Editing a nanobody against a Ruegeria STAS domain-containing protein

The target is a STAS domain-containing protein from Ruegeria: MEINVIQHDGYAQLVVTGRIDSSTAPQFEGALIGQLDGATTSTLVDMTAVDFVSSAGLRVFLMGAKKVKGTAAQMILCAMNDNIRNVFKMSGFDRILSIADSLEDGVGQVSS

The starting nanobody, numbered sequentially rather than by an antibody scheme, is: EVQLVESGGGLVQAGGSLRLSCVASGIKLGGHPIAWYRQPPGNERDWVATIIDGFDFTADSVKGRFTVSRDNAKNTLYLQMNSLEPEDTATYYCWDGSSQIWGQGTLVTVSS

Backbone model:
Amino acid sequence: MEINVIQHDGYAQLVVTGRIDSSTAPQFEGALIGQLDGATTSTLVDMTAVDFVSSAGLRVFLMGAKKVKGTAAQMILCAMNDNIRNVFKMSGFDRILSIADSLEDGVGQVSS
Amino acid sequence: EVQLVESGGGLVQAGGSLRLSCVASGIKLGGHPIAWYRQPPGNERDWVATIIDGFDFTADSVKGRFTVSRDNAKNTLYLQMNSLEPEDTATYYCWDGSSQIWGQGTLVTVSS
């Protein structure tokens, strides 16, 4: 699993590549929570190249949501493949996470 | 063979309480998400509550009235429903996020 951070005007883009599973979730948690902690701008989690998310990975997204709750900054997830998107929706995560269908839609949301 | 069996449904008067159970077999309930859904008569299934290791959350419509929990030793998911209203009348289903299998449902009828 690789994580690259691209700093933009007004938001950060976290580009995640590969699998977010029990072995990689600690690395992902460190990067995501580190980016969100004290952030004054929003974070876009780009999942274009994410193949798989385990229950350990799902927990990291829920921790991120709690971190940004009540702040001016947003955490928006985007570009999930169909299988990941279905698990998020069926688990009710779309009720507590901000999810965009595409990278372009996600950029539109963090820039507003 | 993964199976989910809901029970505990029945007829209850408005303001009453009911506890639903979902017993899993063929899988062990763990850190993956498992959820309660409900299908009111003539309507689609609607998300009610989810539990995942370290987190639980409920739909806004039942927040403060319904509590999801689990007993890993009994491999059982629970839904405690308090302050029931006629609008809570539905068939209640459990859904497992790892196997993506539904239970058969248990009917809850709330009379005014």

All structures and changes in binding described here are predictions, not measurements.

Under S98D, the predicted affinity of the binder hardly moves. Neither Ser98 nor the aspartate that replaces it in CDR3 makes a lasting contact with the target, so the new charge appears to have no partner in this setting. The starting design remains the current lead.

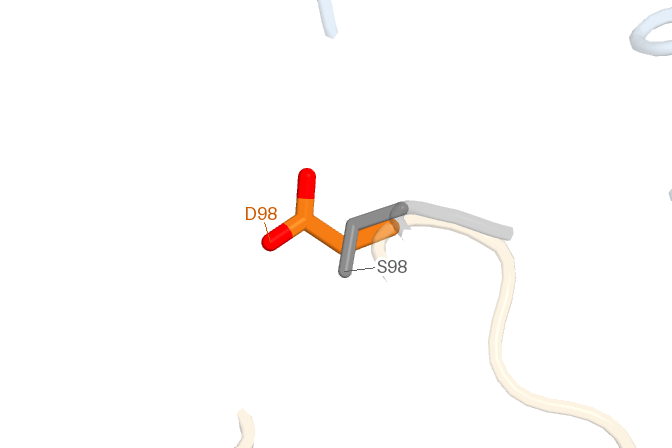
S98D, with the old side chain in gray and the new in orange; target residues, blue in close-ups, are too distant to be drawn here. Only one of the repeated predictions is pictured each time, with dashes for its possible hydrogen bonds; the text counts only contacts that most of the models share.

Binding of the target after F57I is predicted to deteriorate. In CDR2, Phe57 rests against the target's Gly92, Phe93 and Ile96. Isoleucine reaches the same residues, and some contacts even form elsewhere, so the contacts alone do not explain the loss. The edit is dropped.

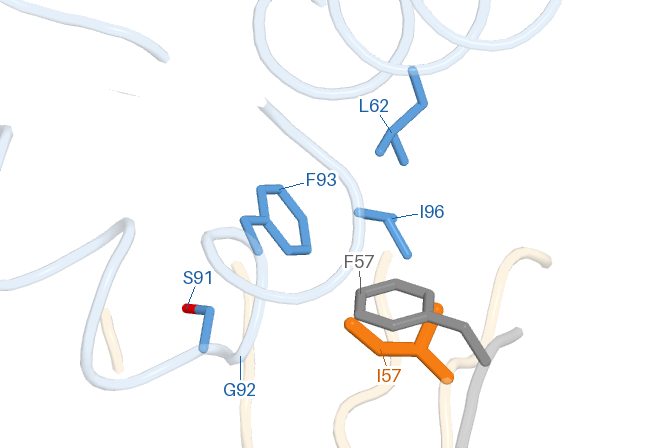
F57I beside target residues Leu62, Gly92, Phe93 and Ile96.

Relative to the current lead, G97L is predicted to bind better. Gly97 in CDR3 has no stable contact, whereas leucine reaches Val87 on a target helix. The binder's Phe57 also picks up target Leu62, while its Gln100 loses a hydrogen bond to target Asn86. Covering more nonpolar surface plausibly outweighs that loss, and this variant becomes the current lead.

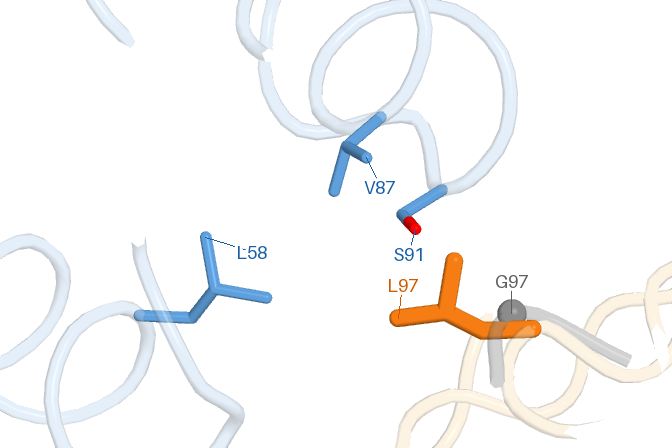
G97L with target residues Leu58, Val87 and Ser91.

In the P33L variant, modelled recognition of the target is better. Pro33 in CDR1 lies against target Leu58 and Ser91; leucine keeps Ser91 and exchanges Leu58 for Phe93. Nearby, the backbone of binder Gly31 gains a hydrogen bond to target Ser55, and binder Leu97 moves from Val87 to that same serine. A longer hydrophobic side chain, a backbone freed from the proline ring, or both may be responsible. P33L joins G97L in the current lead.

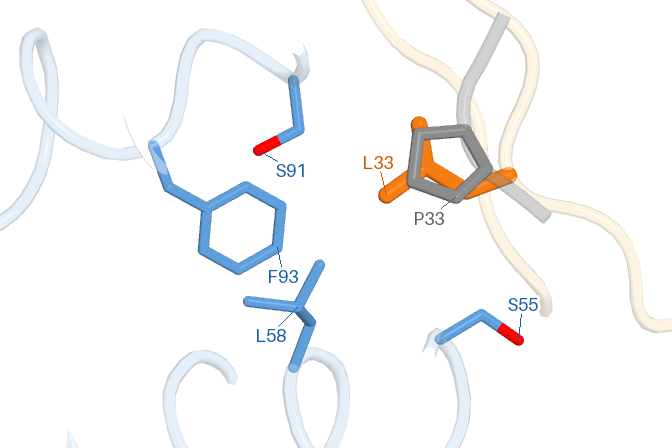
P33L among target residues Ser55, Leu58, Ser91 and Phe93.

Under F57I, now made alongside both leucines, the computed affinity moves downward. Binder Phe57 spans target Leu62, Gly92, Phe93 and Ile96, but isoleucine retains only Phe93 and Ile96. The shorter, branched side chain seems to cover this patch less fully in this background, and the lead is unchanged.

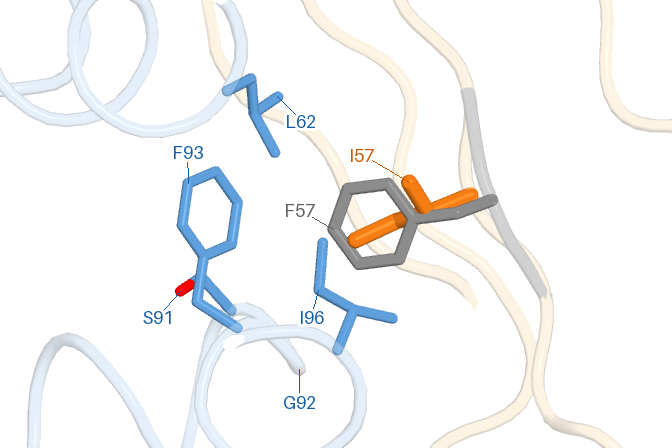
F57I with target residues Leu62, Ser91, Gly92, Phe93 and Ile96.

Binding after F55Y is expected to weaken. Phe55 in CDR2 lies along a target helix, touching Arg59, Leu62 and Met63. Tyrosine keeps the first two but trades Met63 for Lys66. Its hydroxyl may favor a more polar position, drawing the ring away from the nonpolar methionine. Phenylalanine is retained.

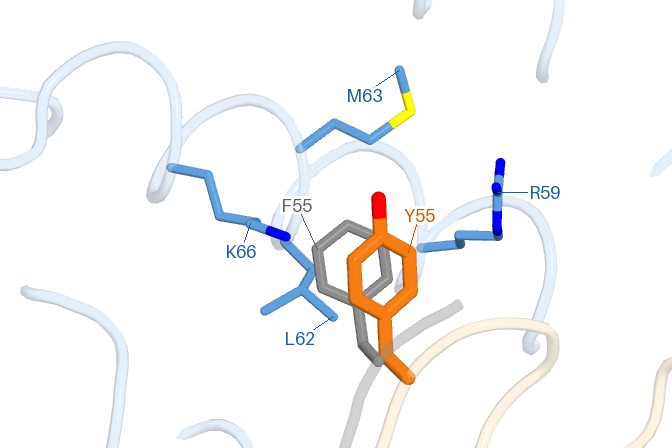
F55Y against target residues Arg59, Leu62, Met63 and Lys66.

Compared with the current lead, F55R is predicted to bind far worse. Arginine holds none of the ring's contacts with the target helix, and the binder's Phe57 also loses target Gly92 and Phe93. New contacts elsewhere do not compensate. A positive side chain is probably ill suited to a hydrophobic patch flanked by the target's own Arg59 and Lys66, and the edit is discarded.

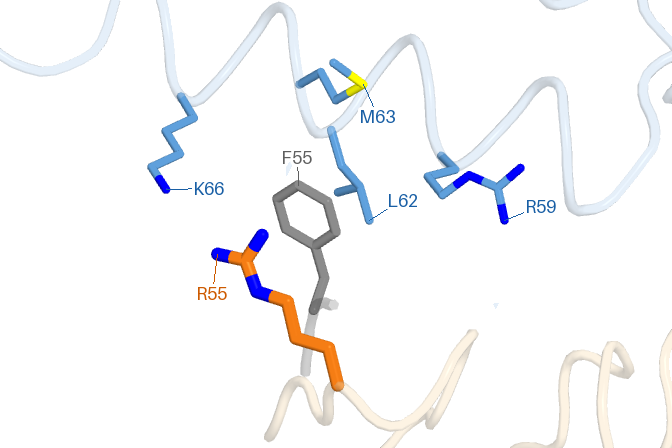
F55R with target residues Arg59, Leu62, Met63 and Lys66.

In the G31H variant, predicted recognition of the target is about the same. Gly31 in CDR1 forms a backbone hydrogen bond to target Ser55, whereas histidine only grazes that residue. This suggests that neither the bond nor the added ring counts for much here. The lead keeps glycine.

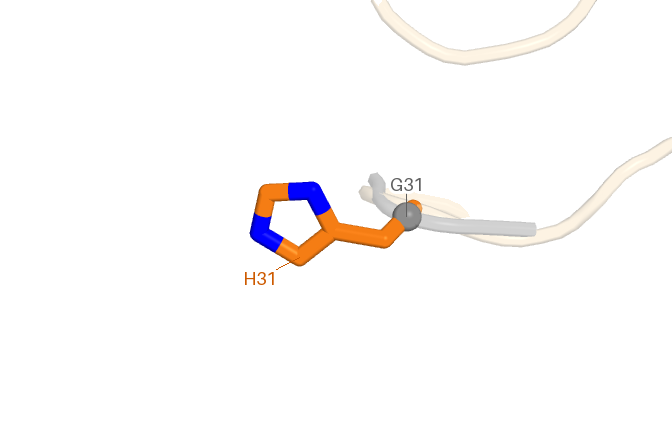
G31H, with no target residue near enough to be drawn.

Under F55L, the modelled affinity falls. Leucine still meets target Arg59 and Leu62 but misses Met63, and the binder's Asp53 exchanges its backbone hydrogen bond to Arg59 for a salt bridge. Hydrophobic character alone seems insufficient at this position, where the reach and flat face of phenylalanine may also matter. The edit is not kept.

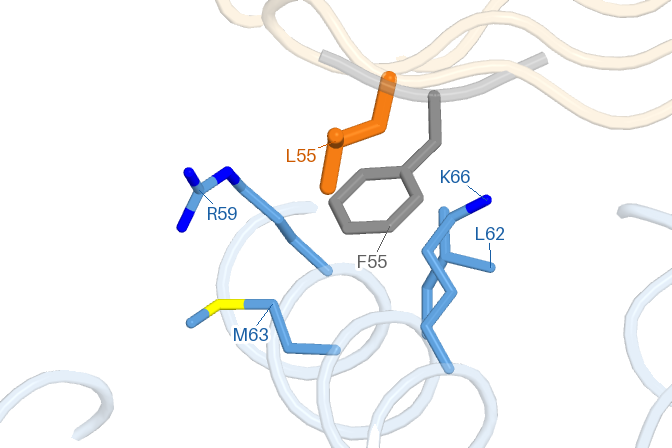
F55L beside target residues Arg59, Leu62, Met63 and Lys66.

Binding of the target after F57L is computed to decline. Leucine preserves the ring's contacts with target Leu62 and Phe93 but gives up Gly92 and Ile96. Like isoleucine in this same lead, it covers only part of the patch, which may account for the result. The current lead stands.

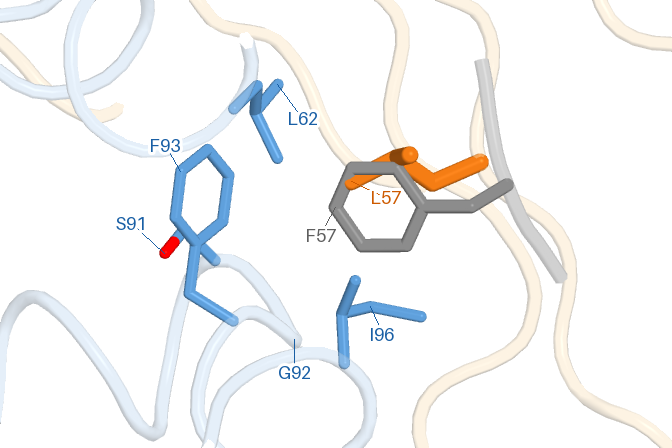
F57L near target residues Leu62, Gly92, Phe93 and Ile96.

Relative to the current lead, the variant combining L33V and F55W is expected to bind far worse. Binder Val33 touches target Ser55 in place of Ser91 and Phe93, while binder Trp55 keeps target Leu62 and Met63 but exchanges Arg59 for Lys66. The backbone hydrogen bond from binder Asp53 to Arg59 again gives way to a salt bridge. Valine may be too short or tryptophan too bulky, but their effects cannot be separated. Neither is carried forward.

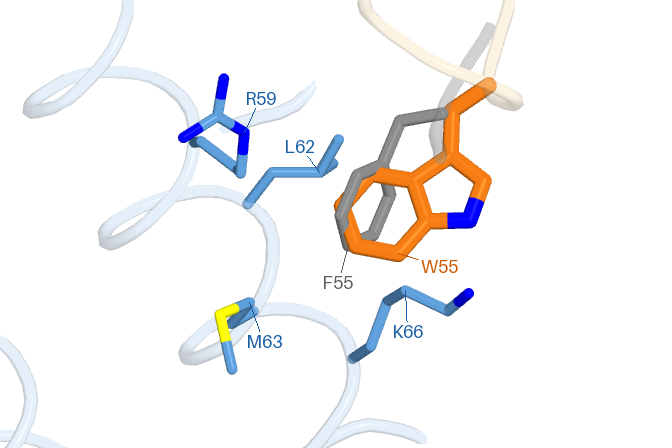
The F55W edit of this pair, with target residues Arg59, Leu62, Met63 and Lys66.

In the variant carrying I52W and D53E, predicted recognition is much poorer. Ile52 in CDR2 touches target Ser55 and Arg59, and tryptophan adds Leu58 and Leu62. Binder Glu53 forms a salt bridge with Arg59 in place of the backbone hydrogen bond made by Asp53. Meanwhile, binder Phe55 loses target Arg59 and Met63, and binder Gly31 loses its hydrogen bond. The large indole may gain contacts at its neighbors' expense, although either edit could be at fault. Both are dropped.

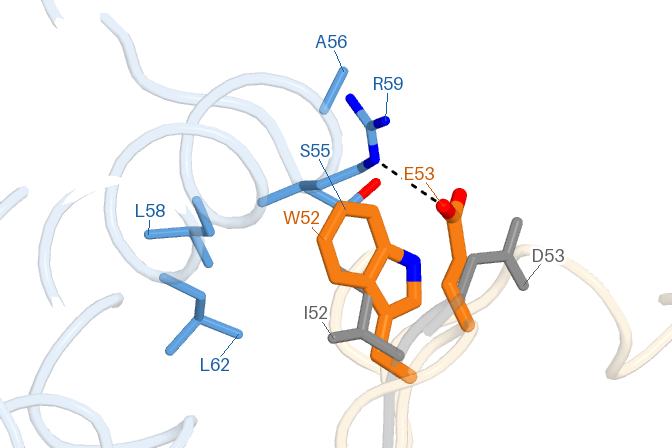
I52W and D53E with target residues Ser55, Ala56, Leu58, Arg59 and Leu62.

Under L97R, the expected affinity moves downward. Leu97 in CDR3 rests on target Ser55, whereas arginine lies against the adjacent loop residue Ser54, and binder Gly31 loses its hydrogen bond to Ser55. The new charge finds no salt bridge, so it probably offers little in return for the leucine's nonpolar packing. Leucine stays.

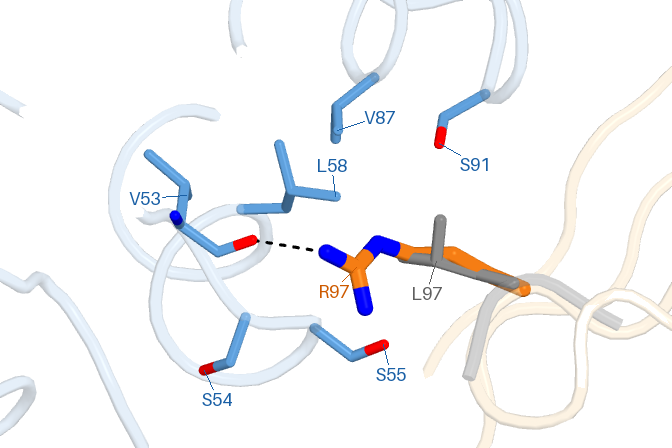
L97R among target residues Ser54, Ser55, Leu58 and Val87.

Binding after F57I and S98D together is predicted to improve. Binder Ile57 keeps target Gly92 and Phe93, gives up Leu62 and Ile96, and gains Arg95. Where binder Ser98 had no lasting contact, Asp98 sits against target Ser55 and hydrogen bonds to both its side chain and its backbone. Ser55 lies at the start of a helix, where exposed backbone amides often suit a carboxylate. The backbone of binder Leu33 also takes over from Gly31 in bonding to this serine.

Alone, F57I was unfavorable in both backgrounds tried, and S98D was neutral in the starting design. The two may cooperate, or Asp98 may depend on the leucines introduced since then, so neither can take sole credit. Both enter the current lead.

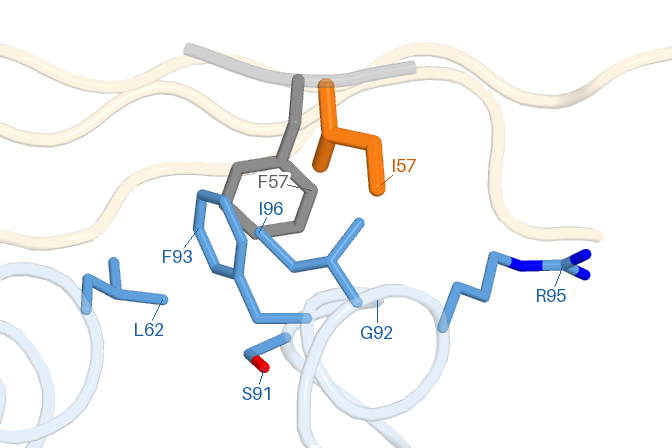
The F57I edit of this pair, with target residues Leu62, Gly92, Phe93, Arg95 and Ile96.

Against this new lead, D98G is predicted to bind far worse. Glycine loses all of the aspartate's contacts with target Ser55, and the backbone bond from binder Leu33 to that serine disappears too. This single edit supports an important role for Asp98 in the lead, although the added flexibility of glycine may contribute to the loss. Aspartate is retained.

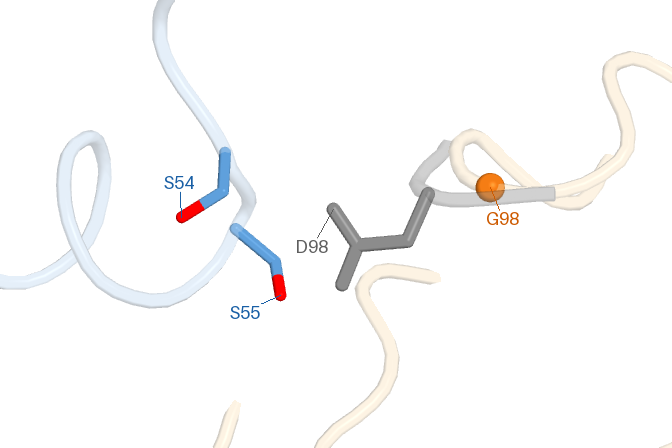
D98G beside target residues Ser54 and Ser55.

In the W95R variant, computed recognition of the target is much poorer. Trp95 in CDR3 presses against target Met90, which arginine scarcely reaches. The binder shifts on the target, and its Leu33 loses contact with Ser55, Leu58 and Ser91. The broad aromatic face against methionine probably helps to set the orientation of the whole nanobody. The edit is rejected.

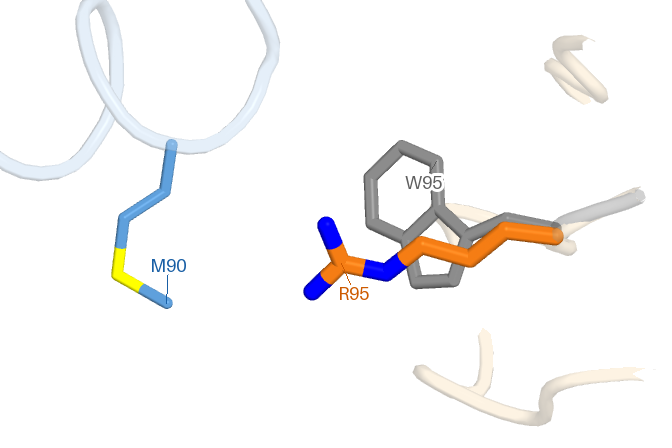
W95R near target Met90, with the old binder superimposed on the new pose.

The best design overall carries P33L, F57I, G97L and S98D, has a confidently modelled interface, and is predicted to bind far better than the start. Its sequence is: EVQLVESGGGLVQAGGSLRLSCVASGIKLGGHLIAWYRQPPGNERDWVATIIDGFDITADSVKGRFTVSRDNAKNTLYLQMNSLEPEDTATYYCWDLDSQIWGQGTLVTVSS

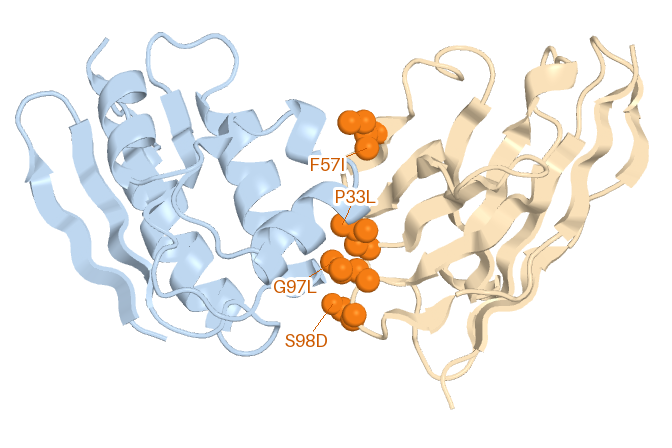
The final complex, with the target in pale blue, the binder in pale orange and side chains that differ from the start as orange spheres.

For this target, the predictions favor hydrophobic coverage of the helices together with well-placed hydrogen bonds. The binder does best with phenylalanine at position 55, along target Arg59, Leu62 and Met63, and tryptophan at 95, against target Met90. Leucine suits position 33, over target Leu58, Ser91 and Phe93, and position 97, near target Val87. Binder Asp98 and the backbone of Leu33 supply a polar anchor at target Ser55. At binder position 57, beside target Gly92 and Phe93, phenylalanine is preferred when position 98 is serine, and isoleucine is part of an improvement only alongside Asp98. The framework residues Tyr37, Trp47, Thr50 and Trp102 meet the target between Met90 and Arg95, but no edit tests them.

The predictions argue against arginine at binder positions 55, 95 and 97, tyrosine or leucine at 55, and glycine at 98. They also disfavor L33V paired with F55W, and I52W paired with D53E. Extra bulk or a new salt bridge is no guarantee of better predicted binding when existing contacts are displaced, and an edit's value can depend on the residues around it.